Designing an antibody Fv against a GyrI-like domain-containing protein from Actinomycetes

Target sequence: MPGVPLAATIIHHGPMDGVLPTAHALARWVDAHGYRPVGLAREVSLDCPDDPAAWVTELQQPVVAV

Starting heavy (HC) and light (LC) chains, each numbered sequentially: VH: EVQLVESGGGLVQPGGSLRLSCAASGYSITYDYVHWVRQAPGKGLEWVGMINPENGETRFNPNFKDRFTISADTSKNTAYLQMNSLRAEDTAVYYCATVFFFFYQLAYWGQGTLVTVSS VL: DIQMTQSPSSLSASVGDRVTITCKSSQSILNPKYGTDGLAWYQQKPGKAPKLLIYWTKFLQSGVPSRFSGSGSGTDFTLTISSLQPEDFATYYCQQFNEGSWTFGQGTKVEIK

Backbone model:
């Protein structure tokens, strides 16, 4: 039976116009650890105060083992 | 092993119809947008359209909107390109491709299936 | 609609040469959410599907040799091969992407002397 989808995750601090380096680091980790990314990542806001520099966002990338 | 395999290409007369399949294995297509891209012989790449298999939403290159449809059957892990009213200029190799992460570029491609539209 | 124009259409170079291919968009392709231009580069060899090299203008796809790099901003973008290798004989495509549009350049054929 299918279980909960497997995802690789990373925490991004700050505004989203700085997120691509964080996402790239996650992509490199996924590749280095024998996974293949499948589909688009989710962005889950963990804390979103008025100052974007204090934002905390979890990036969740679905993966399959290779 | 994760793979995309196109099928359903062949020879068809002008005005005819053809349905191409993009079968995915090793993962669920509901995780990916599925794109169709074509390449006429000796020519460049041309985006045809895409589907979000999770909700069925499609987007098309305007040049194809009225003649082509994209669908998905998640139970068969397969996306489809339905081509109607085919013309000689539709002769091309048709690829399916997927995206991942925040990277809306086409990271994984099938090997393509040839469609020839000729009298 | 956003048009992508590549230069040159073809070139010949020797192994070890630095090769530069340019791509110009008809308008800005900056993604406001990510603050980065939505541009990718692909390599295609005869009879094969395209292979992604560079995404979001400058990020190297996994498994792509470090001699490939991307740069640019605004409407002018560049793919550079720092030391051309025999396996780099191919056609290269740029592509812009946004929520409603996916447009390829016409391609640049790189021939090895």
């Amino acid at each position: 039976m299918p279980g909960v989808p497997l995802a690789a995750t990373i925490i991004h601090h700050g505004p989203m116009d700085g997120v691509l380096p964080t996402a790239h680091a996650l992509a490199r980790w996924v590749d280095a650890h024998g996974y293949r990314p499948v589909g688009l990542a989710r962005e889950v806001s963990l804390d979103c105060p008025d100052d974007p520099a204090a934002w905390v966002t979890e990036l969740q990338q679905p993966v399959v083992a290779v | 092993e994760v793979q995309l395999v196109e099928s359903g290409g062949g020879l068809v007369q002008p005005g005819g119809s053809l349905r191409l399949s993009c079968a995915a294995s090793g993962y669920s297509i509901t995780y990916d947008y599925v794109h169709w891209v074509r390449q006429a012989p000796g020519k460049g790449l041309e985006w045809v359209g895409m589907i979000n298999p999770e909700n069925g939403e499609t987007r098309f290159n305007p040049n194809f909107k009225d003649r082509f449809t994209i669908s998905a059957d998640t139970s068969k892990n397969t996306a489809y390109l339905q081509m109607n009213s085919l013309r000689a200029e539709d002769t091309a190799v048709y690829y399916c491709a997927t995206v991942f992460f925040f990277f809306y570029q086409l990271a994984y491609w099938g090997q393509g299936t040839l469609v020839t539209v000729s009298s | 609609d956003i048009q992508m124009t590549q230069s040159p259409s073809s070139l010949s170079a020797s192994v070890g040469d630095r090769v530069t291919i340019t791509c110009k968009s008809s308008q800005s392709i900056l993604n406001p959410k990510y603050g980065t231009d939505g541009l990718a580069w692909y390599q295609q060899k005869p009879g094969k599907a395209p292979k992604l090299l560079i995404y979001w203008t400058k990020f190297l796809q996994s498994g792509v040799p470090s001699r490939f790099s991307g740069s640019g901003s605004g409407t002018d973008f560049t793919l550079t091969i720092s030391s051309l290798q025999p396996e780099d004989f191919a056609t290269y495509y740029c592509q812009q992407f946004n929520e409603g549009s996916w447009t390829f350049g016409q391609g640049t054929k790189v021939e090895i002397k």

Every structure and effect here comes from a computer prediction, and nothing was measured in a lab.

1. What happens with HC D32->T, LC T36->S and LC F59->Y? The predicted effect is positive, and all three enter the running best. HC 32 loses its charge and shifts from target G39 to the hydrophobic L40. LC S36 only grazes target L20, while LC Y59 stays against the helix at L20 and H24 but leaves P21. HC F103 lets go of target A27. These contacts do not single out a cause.

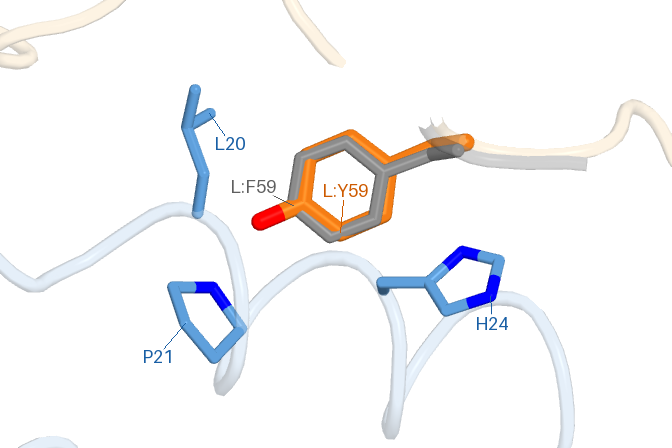
LC F59->Y beside target L20, P21 and H24, with the old side chain gray, the new one orange and target residues blue. These views use one predicted model apiece and draw its polar contacts as dashes; some don't hold up in repeat predictions, and the text doesn't count them.

2. How do HC Y27->I, HC F102->I and LC Y59->E fare? The modelled interaction gets much weaker, and the edits are dropped. HC Y27 had covered target V38, HC F102 had spanned A23, A41, E43 and L59, and LC Y59 had met the helix. The variant cannot be placed reliably, perhaps because three broad rings disappear at once.

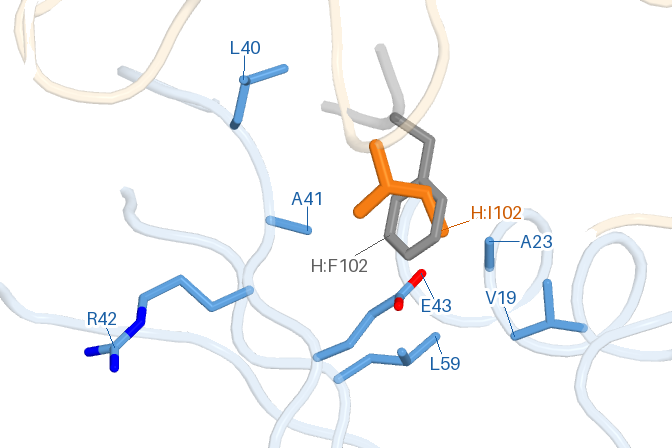
HC F102->I with target A23, A41, E43 and L59.

3. What does LC W56->L do alone? Its predicted effect is strongly negative, so tryptophan stays. This CDR-L2 ring rests on target L20, and without it no dependable complex emerges. Leucine is also hydrophobic, which suggests that the size or flat shape of the ring matters.

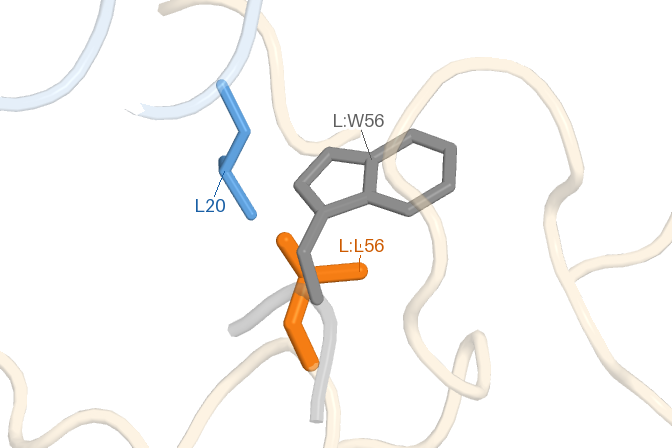
LC W56->L next to target L20.

4. Does HC T30->S in CDR-H1 make a difference? The prediction hardly moves, and the running best stands. Threonine only brushes target P2, and serine has no lasting contact, so the lost methyl group seems to contribute little.

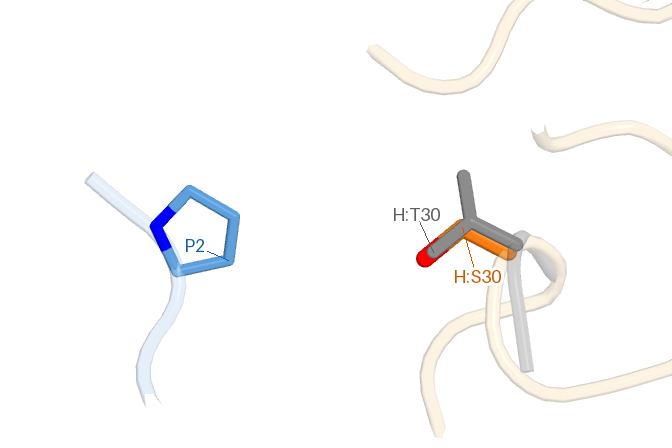
HC T30->S near target P2.

5. What comes of LC K33->R in CDR-L1? The predicted effect is neutral, and lysine remains. Arginine keeps the salt bridge to target E43, though the backbone hydrogen bond to D17 goes. Either positive side chain appears to serve.

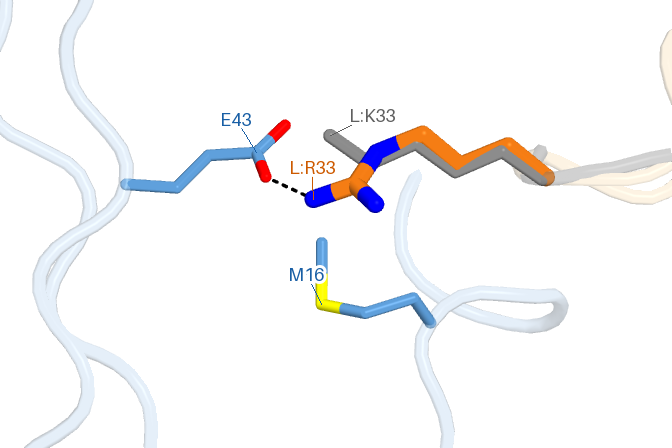
LC K33->R with target M16 and E43.

6. What about HC Y108->I with LC Y34->F? The modelled interaction stays about level, and neither is adopted. HC 108 leaves target R36. LC F34 still covers target V19 and L20 but lacks the hydroxyl that bonded to E43. Meanwhile HC F103 gains target A27 and HC Y104 gains L40, which may offset those losses.

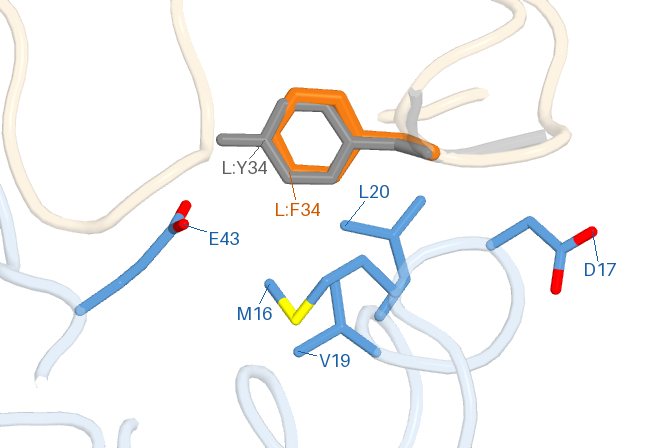
LC Y34->F with target V19, L20 and E43.

7. How does the design respond to HC Y31->T? There is little predicted change, so tyrosine is retained. Threonine gives up the contact with target P5 and the hydrogen bond to the G3 backbone, but the backbone-to-backbone bond with L40 survives. That bond needs no ring, which may explain the tolerance.

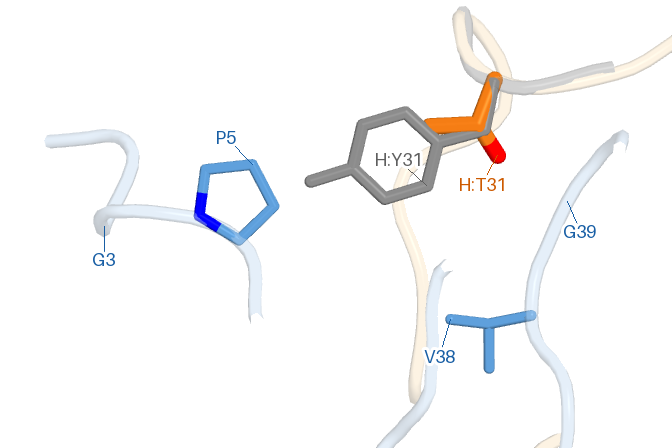
HC Y31->T with target G3, P5, V38 and G39.

8. What follows from HC F100->L, HC F101->I and LC Y34->F? The modelled interaction gets weaker, and the set is discarded. In CDR-H3, F101 had touched target A23, L26, A27 and Q61 and formed backbone bonds with G39 and A41; isoleucine reaches only P37. HC L100 loses target G39, HC T32 loses L40, and LC F34 again lacks the E43 bond. Since that LC edit was tolerated in round 6, the CDR-H3 pair is the likelier cause.

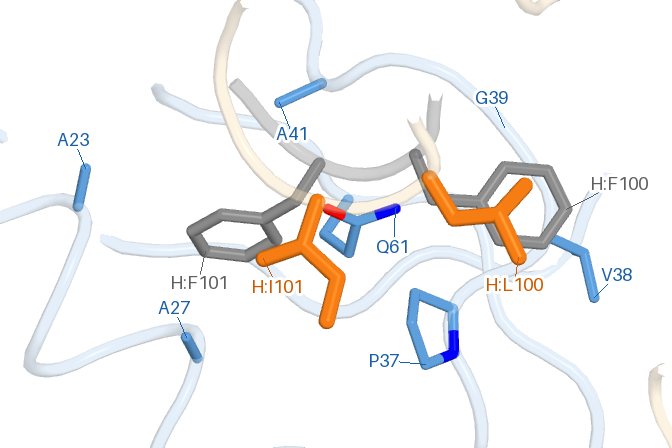
HC F101->I and F100->L with target A27, P37, G39, A41 and Q61.

9. What is the result of LC Y34->N and LC S36->L? The predicted effect is sharply negative, and both are left behind. No trustworthy placement is found. Asparagine probably cannot cover target V19 and L20 as a ring does, though leucine could also crowd a spot where serine only skimmed L20.

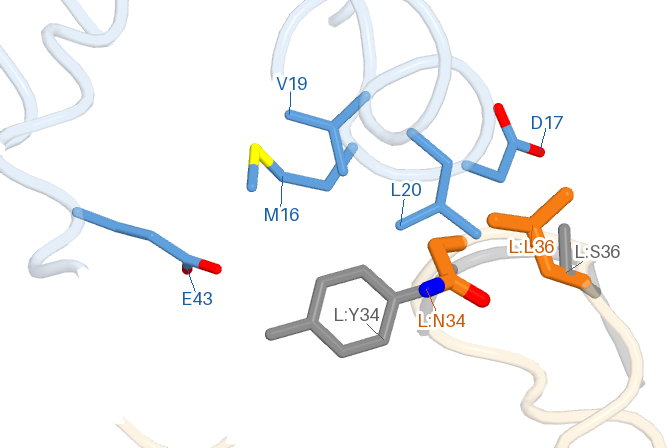
LC Y34->N and S36->L, laid onto the earlier pose, with target V19, L20 and E43.

10. Where does LC S62->V in CDR-L2 lead? The modelled interaction gets stronger, and valine joins the running best. Serine had hydrogen-bonded to target D31 on the helix. Valine keeps the contact without the bond and, in the updated design, also meets R28. A small nonpolar group may fit well against the carbon portions of these charged residues.

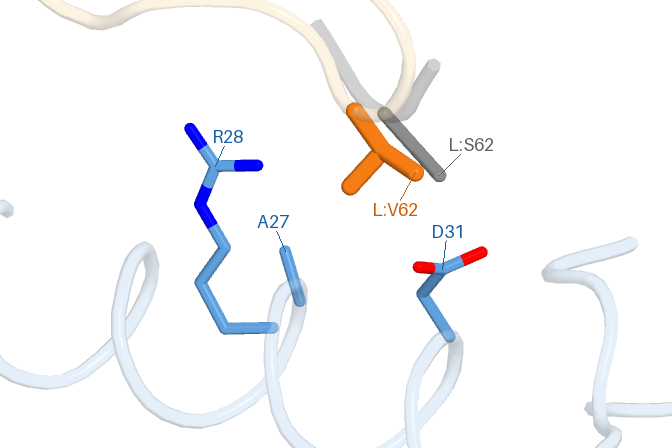
LC S62->V with target A27, R28 and D31.

11. How do HC T32->D, LC K33->G and LC Y34->F turn out? The predicted effect is heavily negative, so none is kept, and the binder's position becomes uncertain. Aspartate returns a charge to the spot by target G39 and L40, while the LC edits remove both the salt bridge and the hydrogen bond to target E43. Leaving that carboxylate without either partner is a plausible cost, but it is not tested alone.

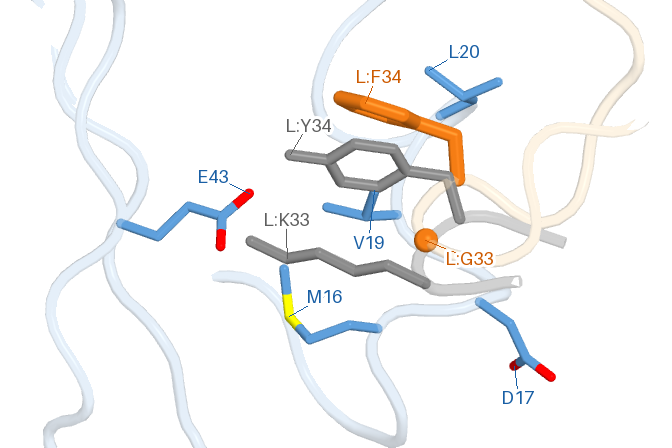
LC Y34->F and K33->G with target D17, V19, L20 and E43.

12. What do HC A107->Y and HC Y108->D bring to CDR-H3? The predicted effect is positive, and both pass into the running best. Alanine had no stable contact, whereas tyrosine lies against target P37. Aspartate replaces a ring contact with a salt bridge to target R36, although LC L60 loses its backbone bond to R28. A ring on proline and an acid beside arginine both suit this strand, and either could be responsible.

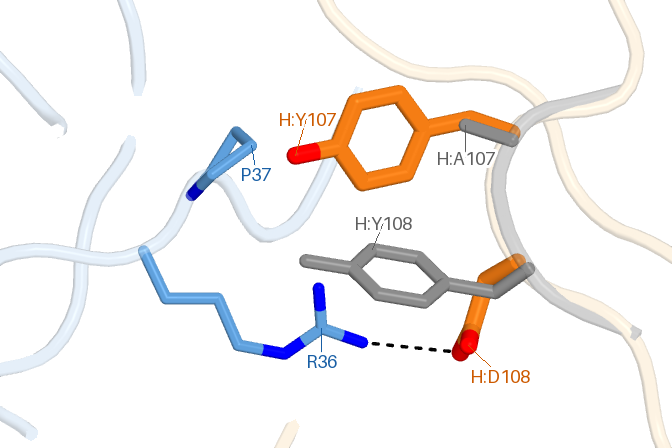
HC Y108->D and A107->Y with target R36 and P37.

13. What happens under HC Y27->N, HC Y31->D and HC D108->Y? The modelled interaction weakens, and the running best is unchanged. HC N27 keeps target V38 and bonds to its backbone, and HC D31 keeps the L40 backbone bond. HC Y108 trades the R36 salt bridge for a bond to the target's P37 backbone. LC L60 regains target R28, but HC V2, F100 and Y107 lose R36, V38 and P37 respectively. The looser hold around the strand may account for the decline.

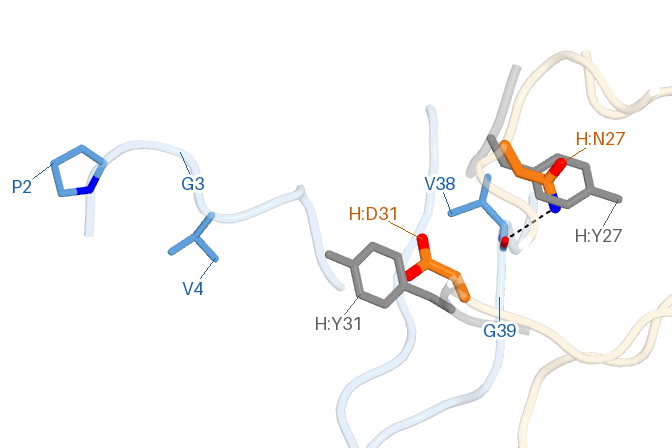
HC Y31->D and Y27->N with target G3, V38 and G39.

14. What do HC Y104->I, LC S36->I and LC Y59->W amount to? Their predicted effect is strongly negative, and they are set aside. HC Y104 had rested on target L40, while both LC positions face L20. Losing a ring on one side or adding bulk on the other could be at fault; with no reliable complex, the contacts cannot say.

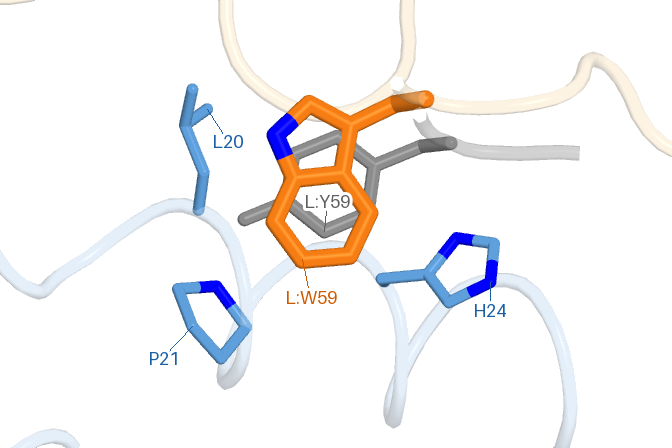
LC Y59->W with target L20, P21 and H24.

15. How does the interface take HC T32->I, HC V99->S and HC F101->W? The modelled interaction becomes far weaker, and the edits go no further. Tryptophan sits by target L40, A41 and E43, abandoning phenylalanine's site at A27, V30, P37 and Q61 along with its backbone bonds. HC I32 touches target G39. HC S99 nearly loses L40 and HC Y33 leaves it, though HC F100 gains it, and LC K33 loses its D17 bond. The larger ring may not fit the original site.

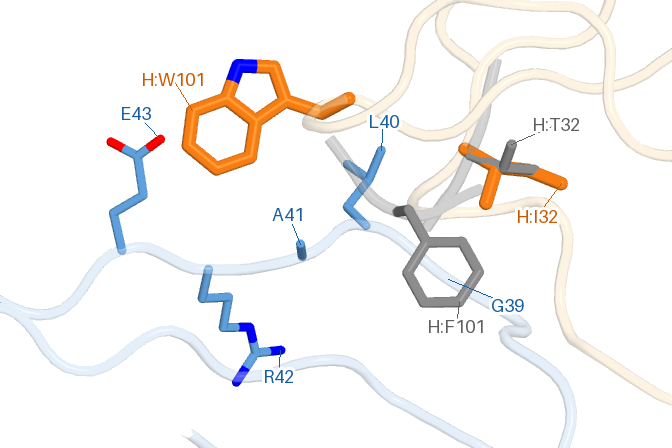
HC F101->W and T32->I, with the old binder laid onto the new pose, beside target G39, L40, A41 and E43.

16. What is the effect of HC V99->R, HC F101->R and LC Y59->T? It is predicted to be very negative, with no credible arrangement, so the running best holds. The arginines bring charge to largely nonpolar sites at target L40 and at A27, V30 and P37, which is probably costly. Threonine also removes the ring over target L20 and H24.

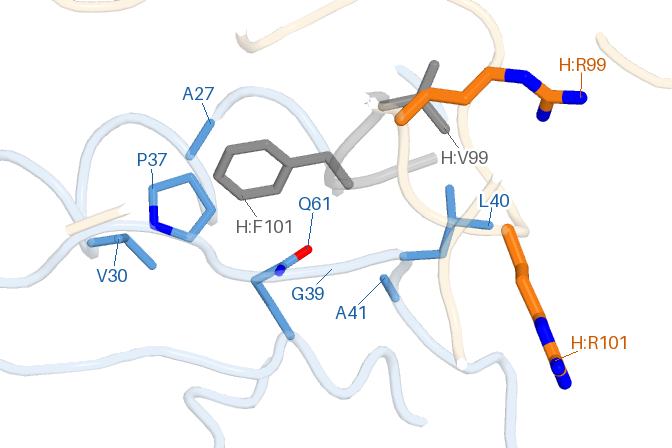
HC F101->R and V99->R, laid onto the earlier pose, with target A27, V30, P37 and L40.

17. Where do HC F101->L, LC Y34->P and LC Y55->L leave the design? The modelled interaction is far weaker, and all three are rejected. The binder has no clear placement. Besides shrinking HC 101, the edits remove LC Y55's hydrogen bond to target H24 and LC Y34's hold on V19, L20 and E43. Proline may also distort CDR-L1.

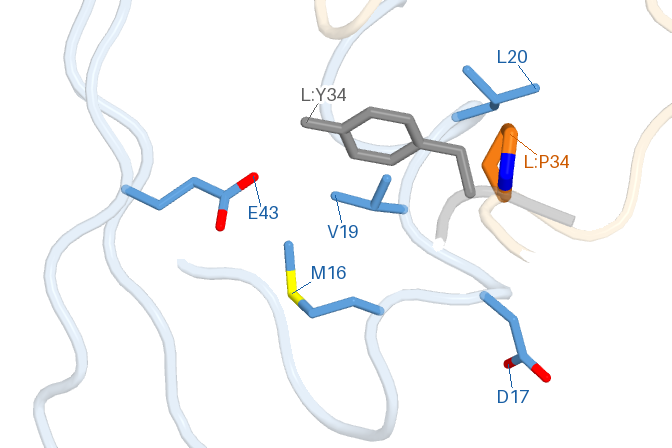
LC Y34->P with target V19, L20 and E43.

18. What does HC F101->L do alongside LC V62->F? The predicted effect is negative, and neither is carried forward. Leucine preserves the backbone bonds and most of the contacts but falls short of target V30. LC F62 keeps target D31 and loses R28. Either loss could matter, and the milder decline suggests that leucine alone does not explain round 17.

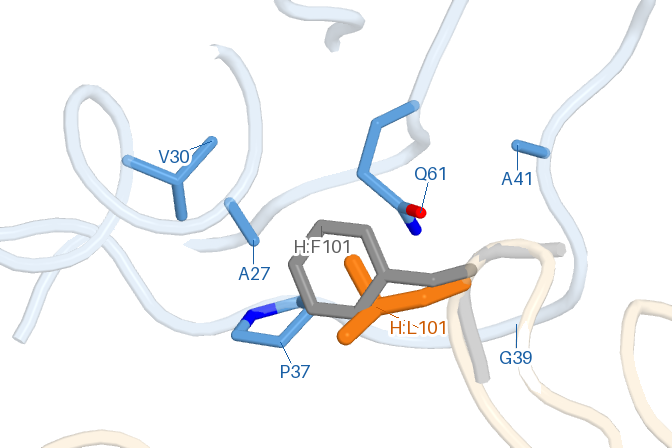
HC F101->L with target A27, V30, P37 and Q61.

The best design overall comes from round 12 and carries HC D32->T, A107->Y and Y108->D with LC T36->S, F59->Y and S62->V. Its predicted interaction is much stronger than the starting design's, and its interface is modelled with moderate confidence.

Final sequences: VH: EVQLVESGGGLVQPGGSLRLSCAASGYSITYTYVHWVRQAPGKGLEWVGMINPENGETRFNPNFKDRFTISADTSKNTAYLQMNSLRAEDTAVYYCATVFFFFYQLYDWGQGTLVTVSS VL: DIQMTQSPSSLSASVGDRVTITCKSSQSILNPKYGSDGLAWYQQKPGKAPKLLIYWTKYLQVGVPSRFSGSGSGTDFTLTISSLQPEDFATYYCQQFNEGSWTFGQGTKVEIK

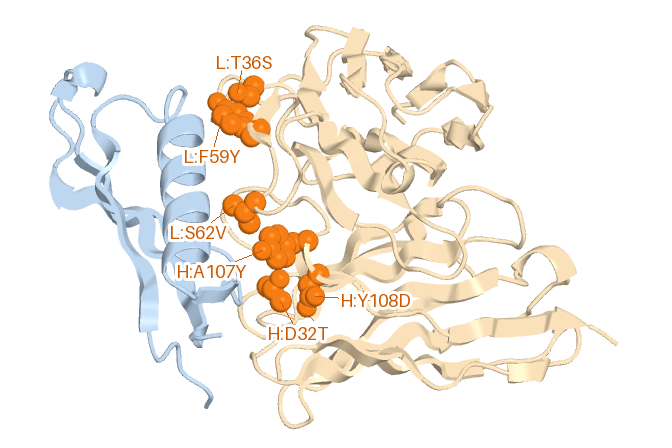
The whole final complex, with the target pale blue, the binder pale orange and side chains that differ from the start as orange spheres.

The predictions favor an aromatic CDR-H3, with HC F101 against target A27, V30, P37 and Q61, its backbone bonded to G39 and A41, and HC F102 beside it. They favor rings at LC 34, 56 and 59 around target L20, with tryptophan at LC 56 the most directly supported. At the edges, they favor a positive LC 33 for target E43, a small nonpolar LC 62 by R28 and D31, and HC Y107 with D108 for P37 and R36. HC 30 and 31 tolerate smaller side chains.

They argue against shrinking LC W56 and, on the less certain evidence of combined edits, against replacing HC F101, removing the ring at LC 34, enlarging LC 36, putting charge into the nonpolar patches or leaving target E43 without a polar partner.